# Tuning a minibinder against an Lrp/AsnC family regulator

The starting design is a 78-residue minibinder that meets its target, an Lrp/AsnC family transcriptional regulator from Wohlfahrtiimonas, with two helices and a strand. All structures and effects on binding here come from computation, not experiment.

Target sequence: MVLDSFDKKILQLLQRDNKISQRELAEQVNLSPSAVNRRIAALEADGYIKGNIAIIDNKKLGKPITLIVEVRIKNKHTVAMDHHKSIFLSTPAIQQVYLVTGDFDFLLIMTVADMSEYEQLSERLLFNDENIHGFKTMVTLQNIKQSFDINIE

Starting binder: DIYEIYEQILRYFINLADRQGKKNPELKEKAEKAKEAFKEAIELFKEFKEDDKISEEDLELEFMIVMNTHDFRLEFKR

Here is the predicted structure of the unmutated complex.
């Protein structure tokens, strides 16, 4: 699939407001509602649109603490790496996991209700795992910008 | 309550520093200094909570200073 200017404008508008009506979207891109629907379906099928989710206020849901955790592992062989990836992927409090270059191996973004929850998770996932060389816990002071938007030109 | 959140964080890092200082004798002095500073911060923040003149920005700055000064407690090493 090759993106045209209509596809790009559809993506721009959906990133800004995913609840935009099909009628409003069609009017803004100068297509029929049926043409917009077919283009959105194609964008989803080809993987340009990966999902549609609500962005939820973590503080109002009783999860006010966001932590950034750098993790260093000992054994970096593929089997060991896949094991860590699987554990992190299956842990609901871990919102994001990055395998990175540099002085540590994984970067975790975590949202928890309190430090007791984090202590319990870190004991199970990090302290008690023999392959964890070390980890560093950074406490966020402010969430100044948190966005999944892609600049589309 | 932001005061409760900061106290929880400080108490967690007091425990982490204690754990590290016991495990790594080379870090014992640094760990004890960090623990003392975090305990002092907890008491200071209790005073701040009762003082209507202290803004959340003032509290955040003090928290950032104490955590950055004692960066050791932000890290656990095996």

The binder's helix 1 lies across the target's M115, Y118 and F127, with polar links to E119 and E123. Helix 3 covers target L141 and Q142, and the binder's closing strand pairs with the target strand around F135. Each round mutates the working design, the best binder so far.

## Round 1

Is the I42->V/E75->V variant predicted to bind less well than the starting design? Yes, weaker binding is predicted. Binder position 42, in helix 2, has no lasting target contact. On the strand, V75 still rests against target K136 but lacks glutamate's complementary charge. Either mutation could be responsible.

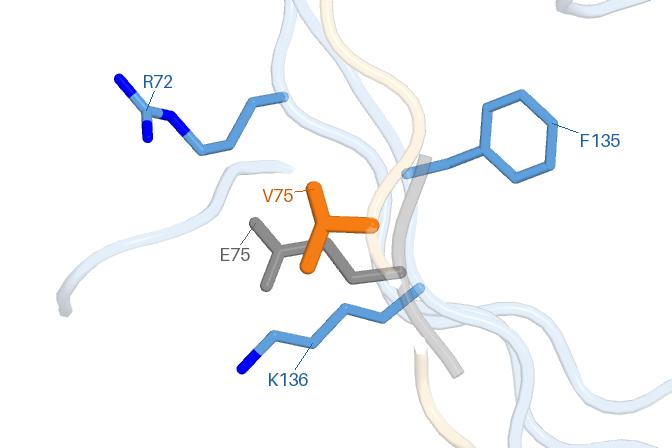
E75->V near target R72, F135 and K136, with the old side chain gray, the new one orange and target residues blue. Each close-up shows one of several predicted models, with close polar atoms joined by dashes; the text follows the consensus of the predictions, so the two can differ.

## Round 2

What happens to binding if we go with N15->Y/R19->K? Little is predicted to change, so the working design stays. In helix 1, Y15 trades asparagine's hydrogen bond to target E119 for one to E123, while leaning on E119. K19 preserves arginine's salt bridge to target E123 and its contact with F127.

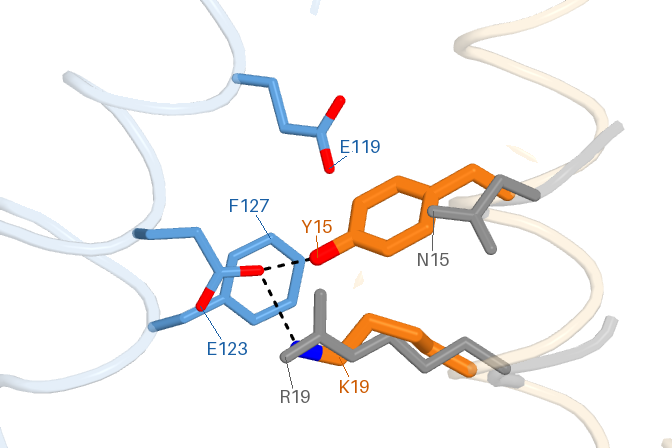
N15->Y/R19->K with target E119, E123 and F127.

## Round 3

Does N15->K/V66->I improve or worsen predicted binding? It improves it, and both mutations enter the working design. K15 turns the hydrogen bond with target E119 into a salt bridge, a plausible gain beside an acidic helix. Binder position 66, in helix 3, stays off the target, though it could contribute indirectly.

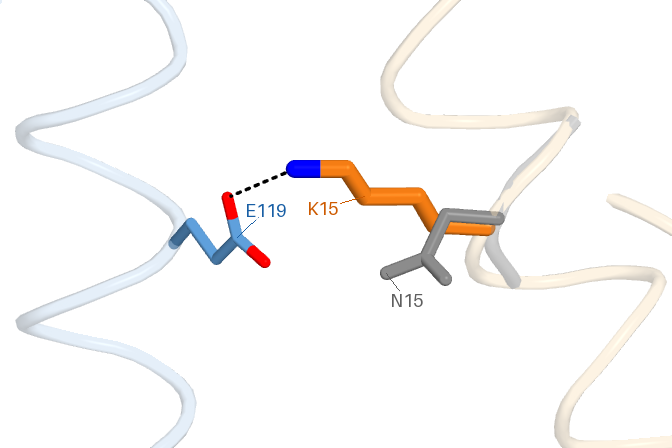
N15->K beside target E119.

## Round 4

Is the F13->L/L74->F variant expected to bind less well than the working design? Yes, far weaker binding is expected, and no reliable pose emerges. Binder F13 had covered target T137 and V139, while L74 paired with T137 through its backbone. Shrinking one side chain and enlarging the other may upset the fit between helix and strand.

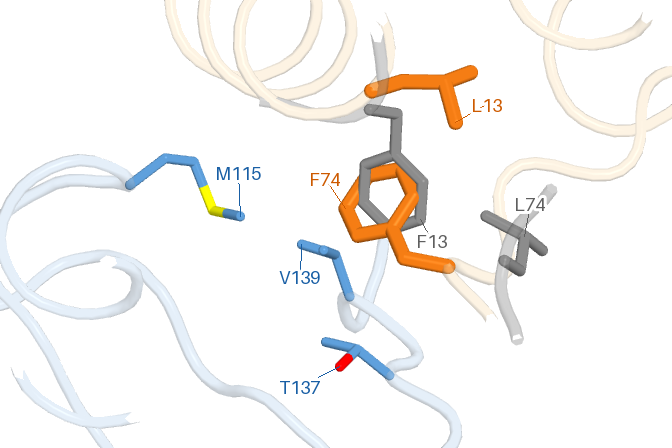
F13->L/L74->F with target M115, T137 and V139.

## Round 5

What happens with K15->H/R78->W? Predicted binding gets much weaker. The mostly neutral H15 reduces the salt bridge with target E119 to a hydrogen bond. At the binder's tip, W78 touches target F135 but gives up arginine's hydrogen bonds to the F127 and H133 backbones. Binder L16 and F76 also lose hydrophobic contacts.

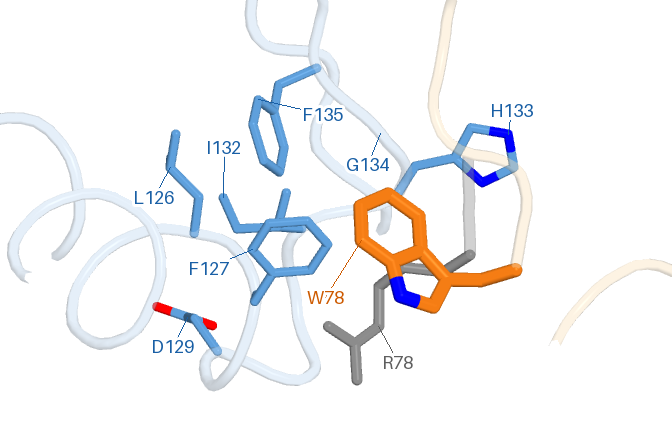
R78->W near target F127, H133 and F135.

## Round 6

Is E60->R/F76->P better or worse for predicted binding? It is worse. In helix 3, R60 still lies against target L141 and Q142 but loses the hydrogen bond to Q142. Proline has no backbone NH to donate, and P76 loses the strand pairing with target F135, settling against F127 and I132 through G134.

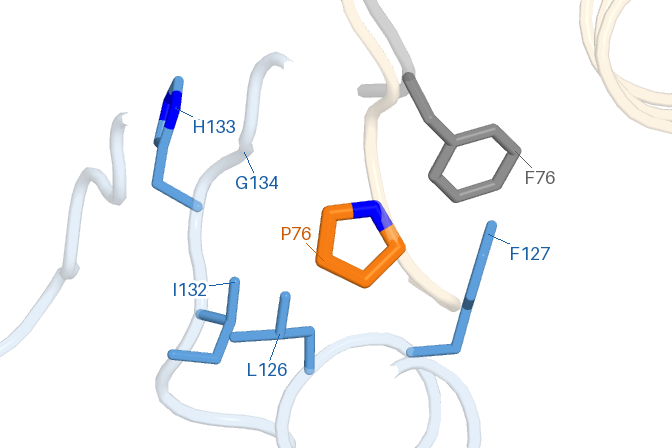
F76->P near target F127, I132, H133 and G134, with the old binder overlaid on the new pose.

## Round 7

Is weaker binding predicted for I9->F/K15->H? Yes, a large drop is predicted. F9 touches target M115 and V139 as isoleucine did, but its bulk may displace helix 1: binder F13 leaves T137, and R19 comes off F127. H15 only grazes target E119, so a salt bridge goes too.

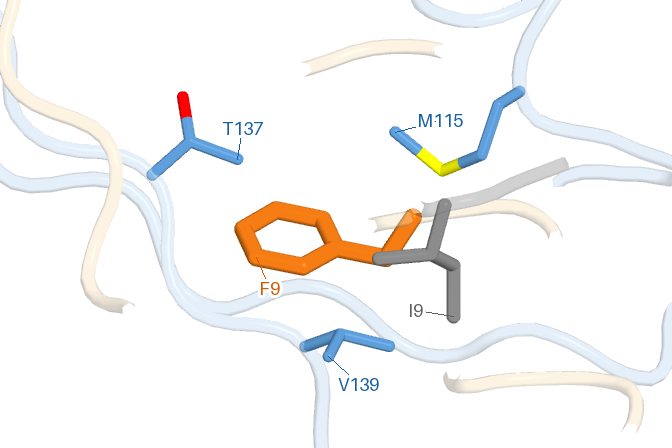
I9->F with target M115, T137 and V139.

## Round 8

What if we go with I5->R/Y12->K? Predicted binding falls sharply, and the binder has no dependable placement. In helix 1, I5 had rested on target P64 and I65, and Y12 on M115, Y118 and E119. Putting charges on this largely hydrophobic surface is probably costly.

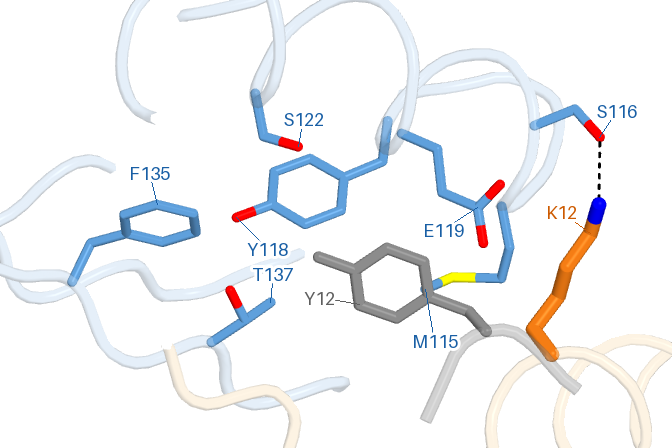
Y12->K near target M115, Y118 and E119.

## Round 9

Does R19->Y/F76->E help or hurt binding? It is predicted to hurt badly. Y19 retains contact with target F127 but cannot form a salt bridge to E123. E76 keeps the backbone pairing with target F135 and hydrogen-bonds to T137, yet leaves F127, as does binder L16. New contacts from binder K77 apparently cannot compensate.

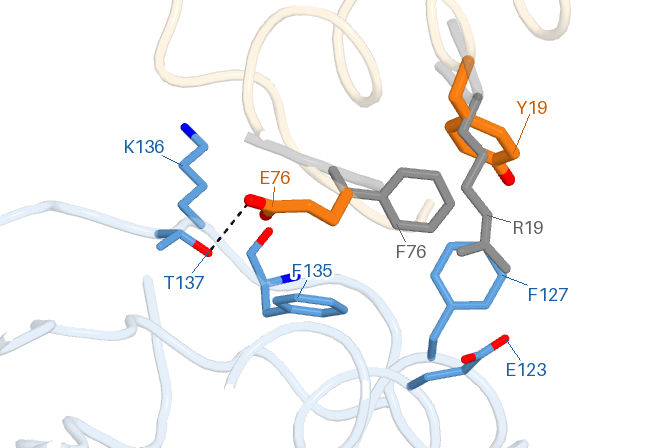
R19->Y/F76->E with target E123, F127, F135 and T137.

## Round 10

Is I65->R/E75->V expected to weaken binding? No, better binding is expected, and the pair joins the working design. Binder position 65, in helix 3, makes no regular target contact before or after. V75 moves from target K136 to F127 and F135, taking over F76's backbone pairing, while binder R73 now pairs with T137.

The strand appears to slip by one residue, turning valine toward a hydrophobic patch. The same valine does not do this in round 1, so context evidently matters.

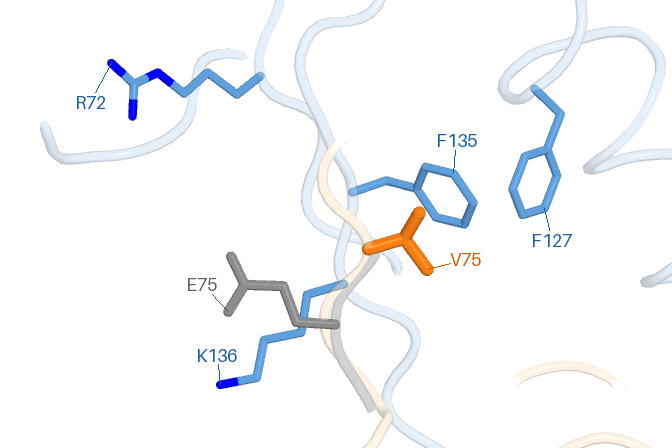
E75->V with target F127, F135 and K136.

## Round 11

What happens to binding with Q8->S/L74->M? It is roughly unchanged in the prediction, and neither is kept. The shorter S8 in helix 1 loses target D114 but preserves the hydrogen bond to the M115 backbone. On the strand, M74 extends leucine's contact with target K136 to G134 and F135.

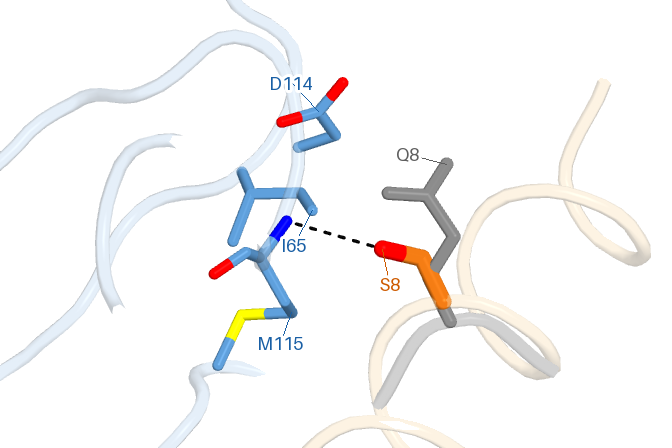
Q8->S with target I65, D114 and M115.

## Round 12

Does I9->V/M64->K improve or worsen modelled binding? It improves it, and both mutations are carried forward. V9 still sits on target M115 and V139, and K64 in helix 3 lies on L141 as methionine did. With the same partners before and after, the contacts do not explain the gain.

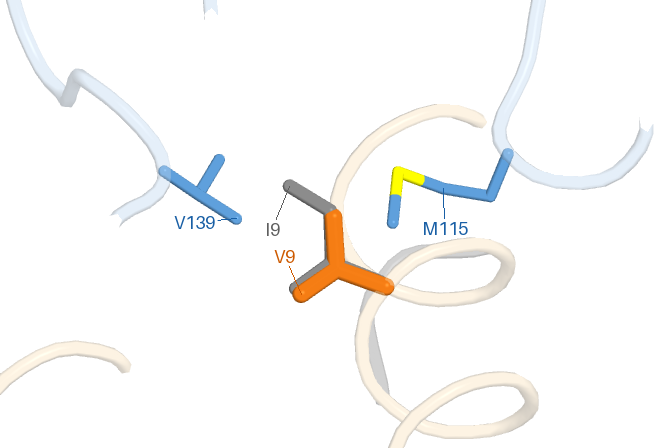
I9->V against target M115 and V139.

## Round 13

Is the Y12->F/M67->L variant predicted to bind less well? No, comparable binding is predicted, and the working design stands. F12 keeps tyrosine's contacts with target M115, Y118 and E119, suggesting that the ring matters more than the hydroxyl. Binder position 67, in helix 3, remains clear of the target.

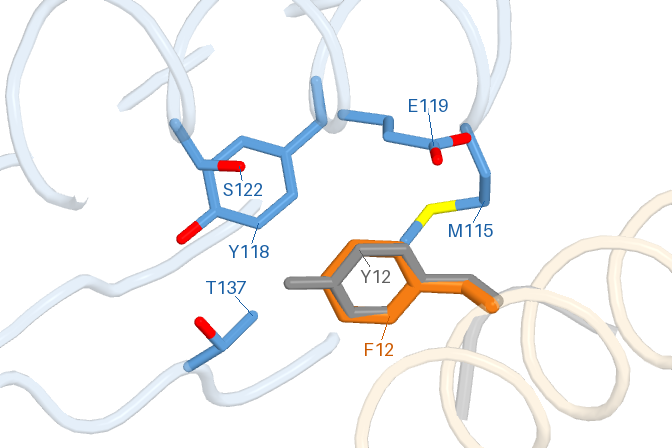
Y12->F with target M115, Y118 and E119.

## Round 14

What happens if we choose E60->R/D71->S? Computed binding gets weaker. As in round 6, R60 loses the hydrogen bond to target Q142. Binder loop position 71 has no persistent contact here with either side chain, but the strand pairing shifts, and binder R73 lets go of target T137.

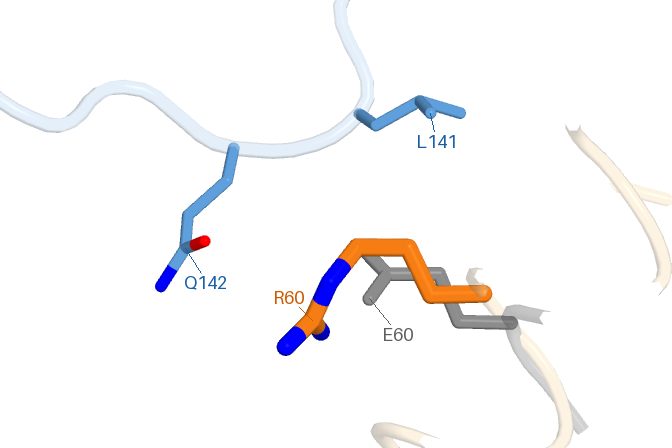
E60->R beside target L141 and Q142.

## Round 15

Is F76->L/K77->R a gain or a loss for binding? A predicted loss. L76 moves from resting on target H133 to touching F127, I132 and F135. R77 gains a salt bridge to target E130 but gives up lysine's snug fit against L126, F127 and I132. Binder R73 also unpairs from T137, so the new contacts may cost the strand its alignment.

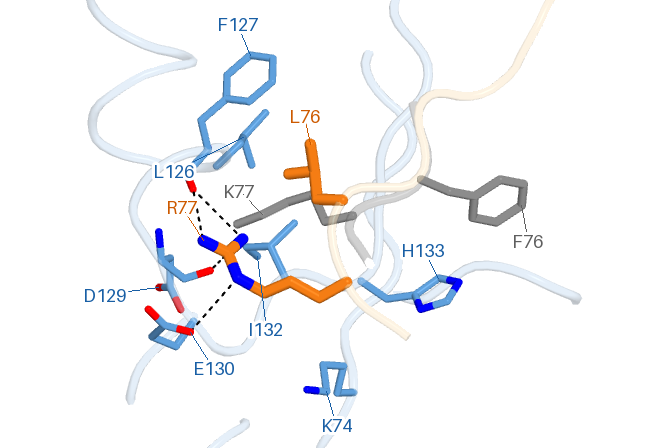
F76->L/K77->R near target L126, F127, E130, I132 and H133.

## Round 16

Is weaker binding expected from F63->Y/R73->M? Yes, weaker binding is expected. Y63 in helix 3 stays on target L141. M73, just before the strand, keeps the pairing with target T137 and removes a positive charge near K136. That looks helpful, so the contacts leave this result unexplained.

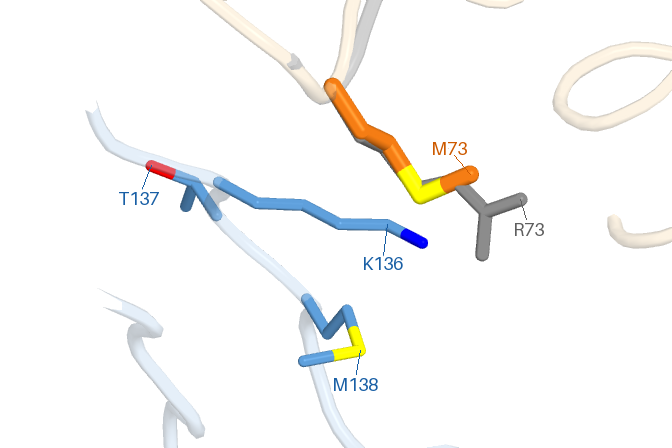
R73->M with target K136, T137 and M138.

## Round 17

What does F63->E/L74->M do to binding? Predicted binding becomes much weaker. E63 scarcely reaches target L141, neighboring binder E60 loses Q142, and M74 only brushes F135 and K136. Since M74 is tolerated in round 11, replacing the ring over L141 with a charge is the likelier cause.

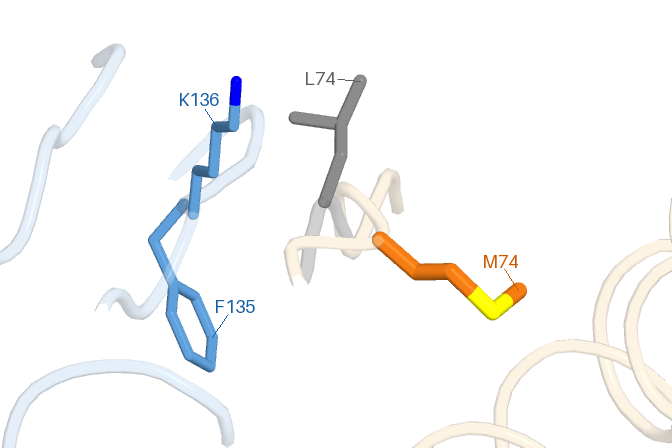
L74->M near target F135 and K136.

## Round 18

Does Y12->M/R19->M strengthen or weaken computed binding? It weakens it greatly. M12 keeps target M115 and Y118 but loses E119, while M19 touches E123 without a salt bridge. Binder I5 also lifts off target P64 and I65, suggesting that helix 1 sits less securely.

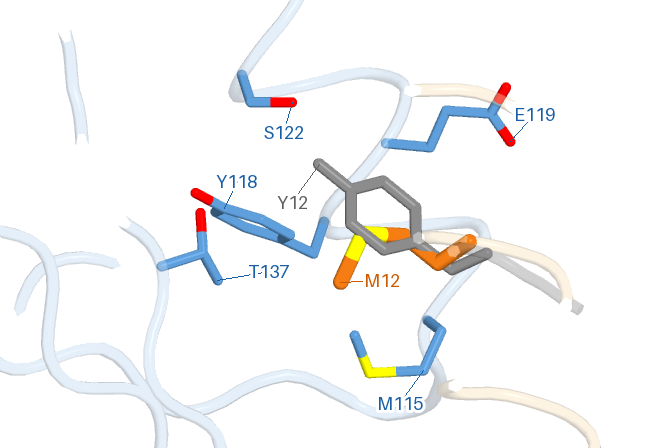
Y12->M with target M115, Y118 and E119.

## Round 19

Is the R19->F/K77->R variant predicted to bind less well? Yes, far weaker binding is predicted. F19 touches target F127 but forfeits the salt bridge to E123, like the other uncharged replacements there. R77 loses lysine's hydrogen bonds to the target's L126 and D129 backbones and approaches the similarly charged target K74.

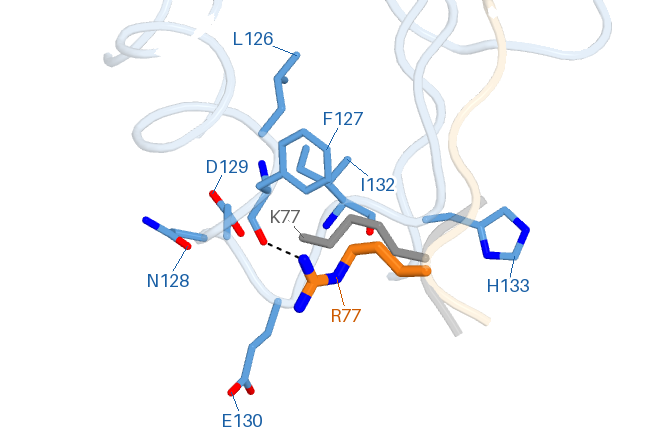
K77->R near target L126, F127, D129 and H133.

## The final design

The best design comes from round 12 and carries I9->V/N15->K/M64->K/I65->R/V66->I/E75->V. It is predicted to bind far better than the start, with a confidently modelled interface.

Final binder: DIYEIYEQVLRYFIKLADRQGKKNPELKEKAEKAKEAFKEAIELFKEFKEDDKISEEDLELEFKRIMNTHDFRLVFKR

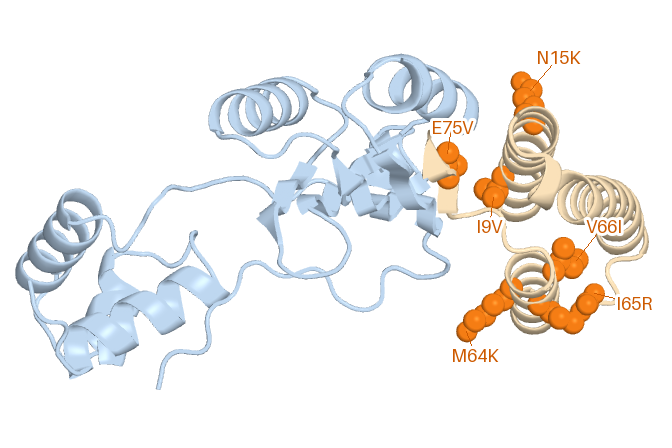
The whole final complex, with the target pale blue, the binder pale orange and side chains that differ from the start as orange spheres.

## What this target wants

Because mutations come in pairs, single-position preferences are inferences. On helix 1, the predictions favor a hydrophobic face from binder positions 5, 9, 13 and 16, with a compact side chain at 9 and an aromatic ring at 12 over target M115 and Y118. They also favor positive charges facing the target's E119 and E123: lysine at binder position 15, and arginine or lysine at 19.

On helix 3, they favor glutamate at 60 for target Q142 and phenylalanine at 63 over L141. The binder's strand does best with backbone pairing at 73, 75 and 77, valine at 75 against target F127 and F135, and lysine at 77 reaching the backbone near L126.

The predictions argue against charges at binder positions 5, 12 and 63, phenylalanine at 9, histidine at 15, an uncharged 19, arginine at 60 or 77, and proline within the strand.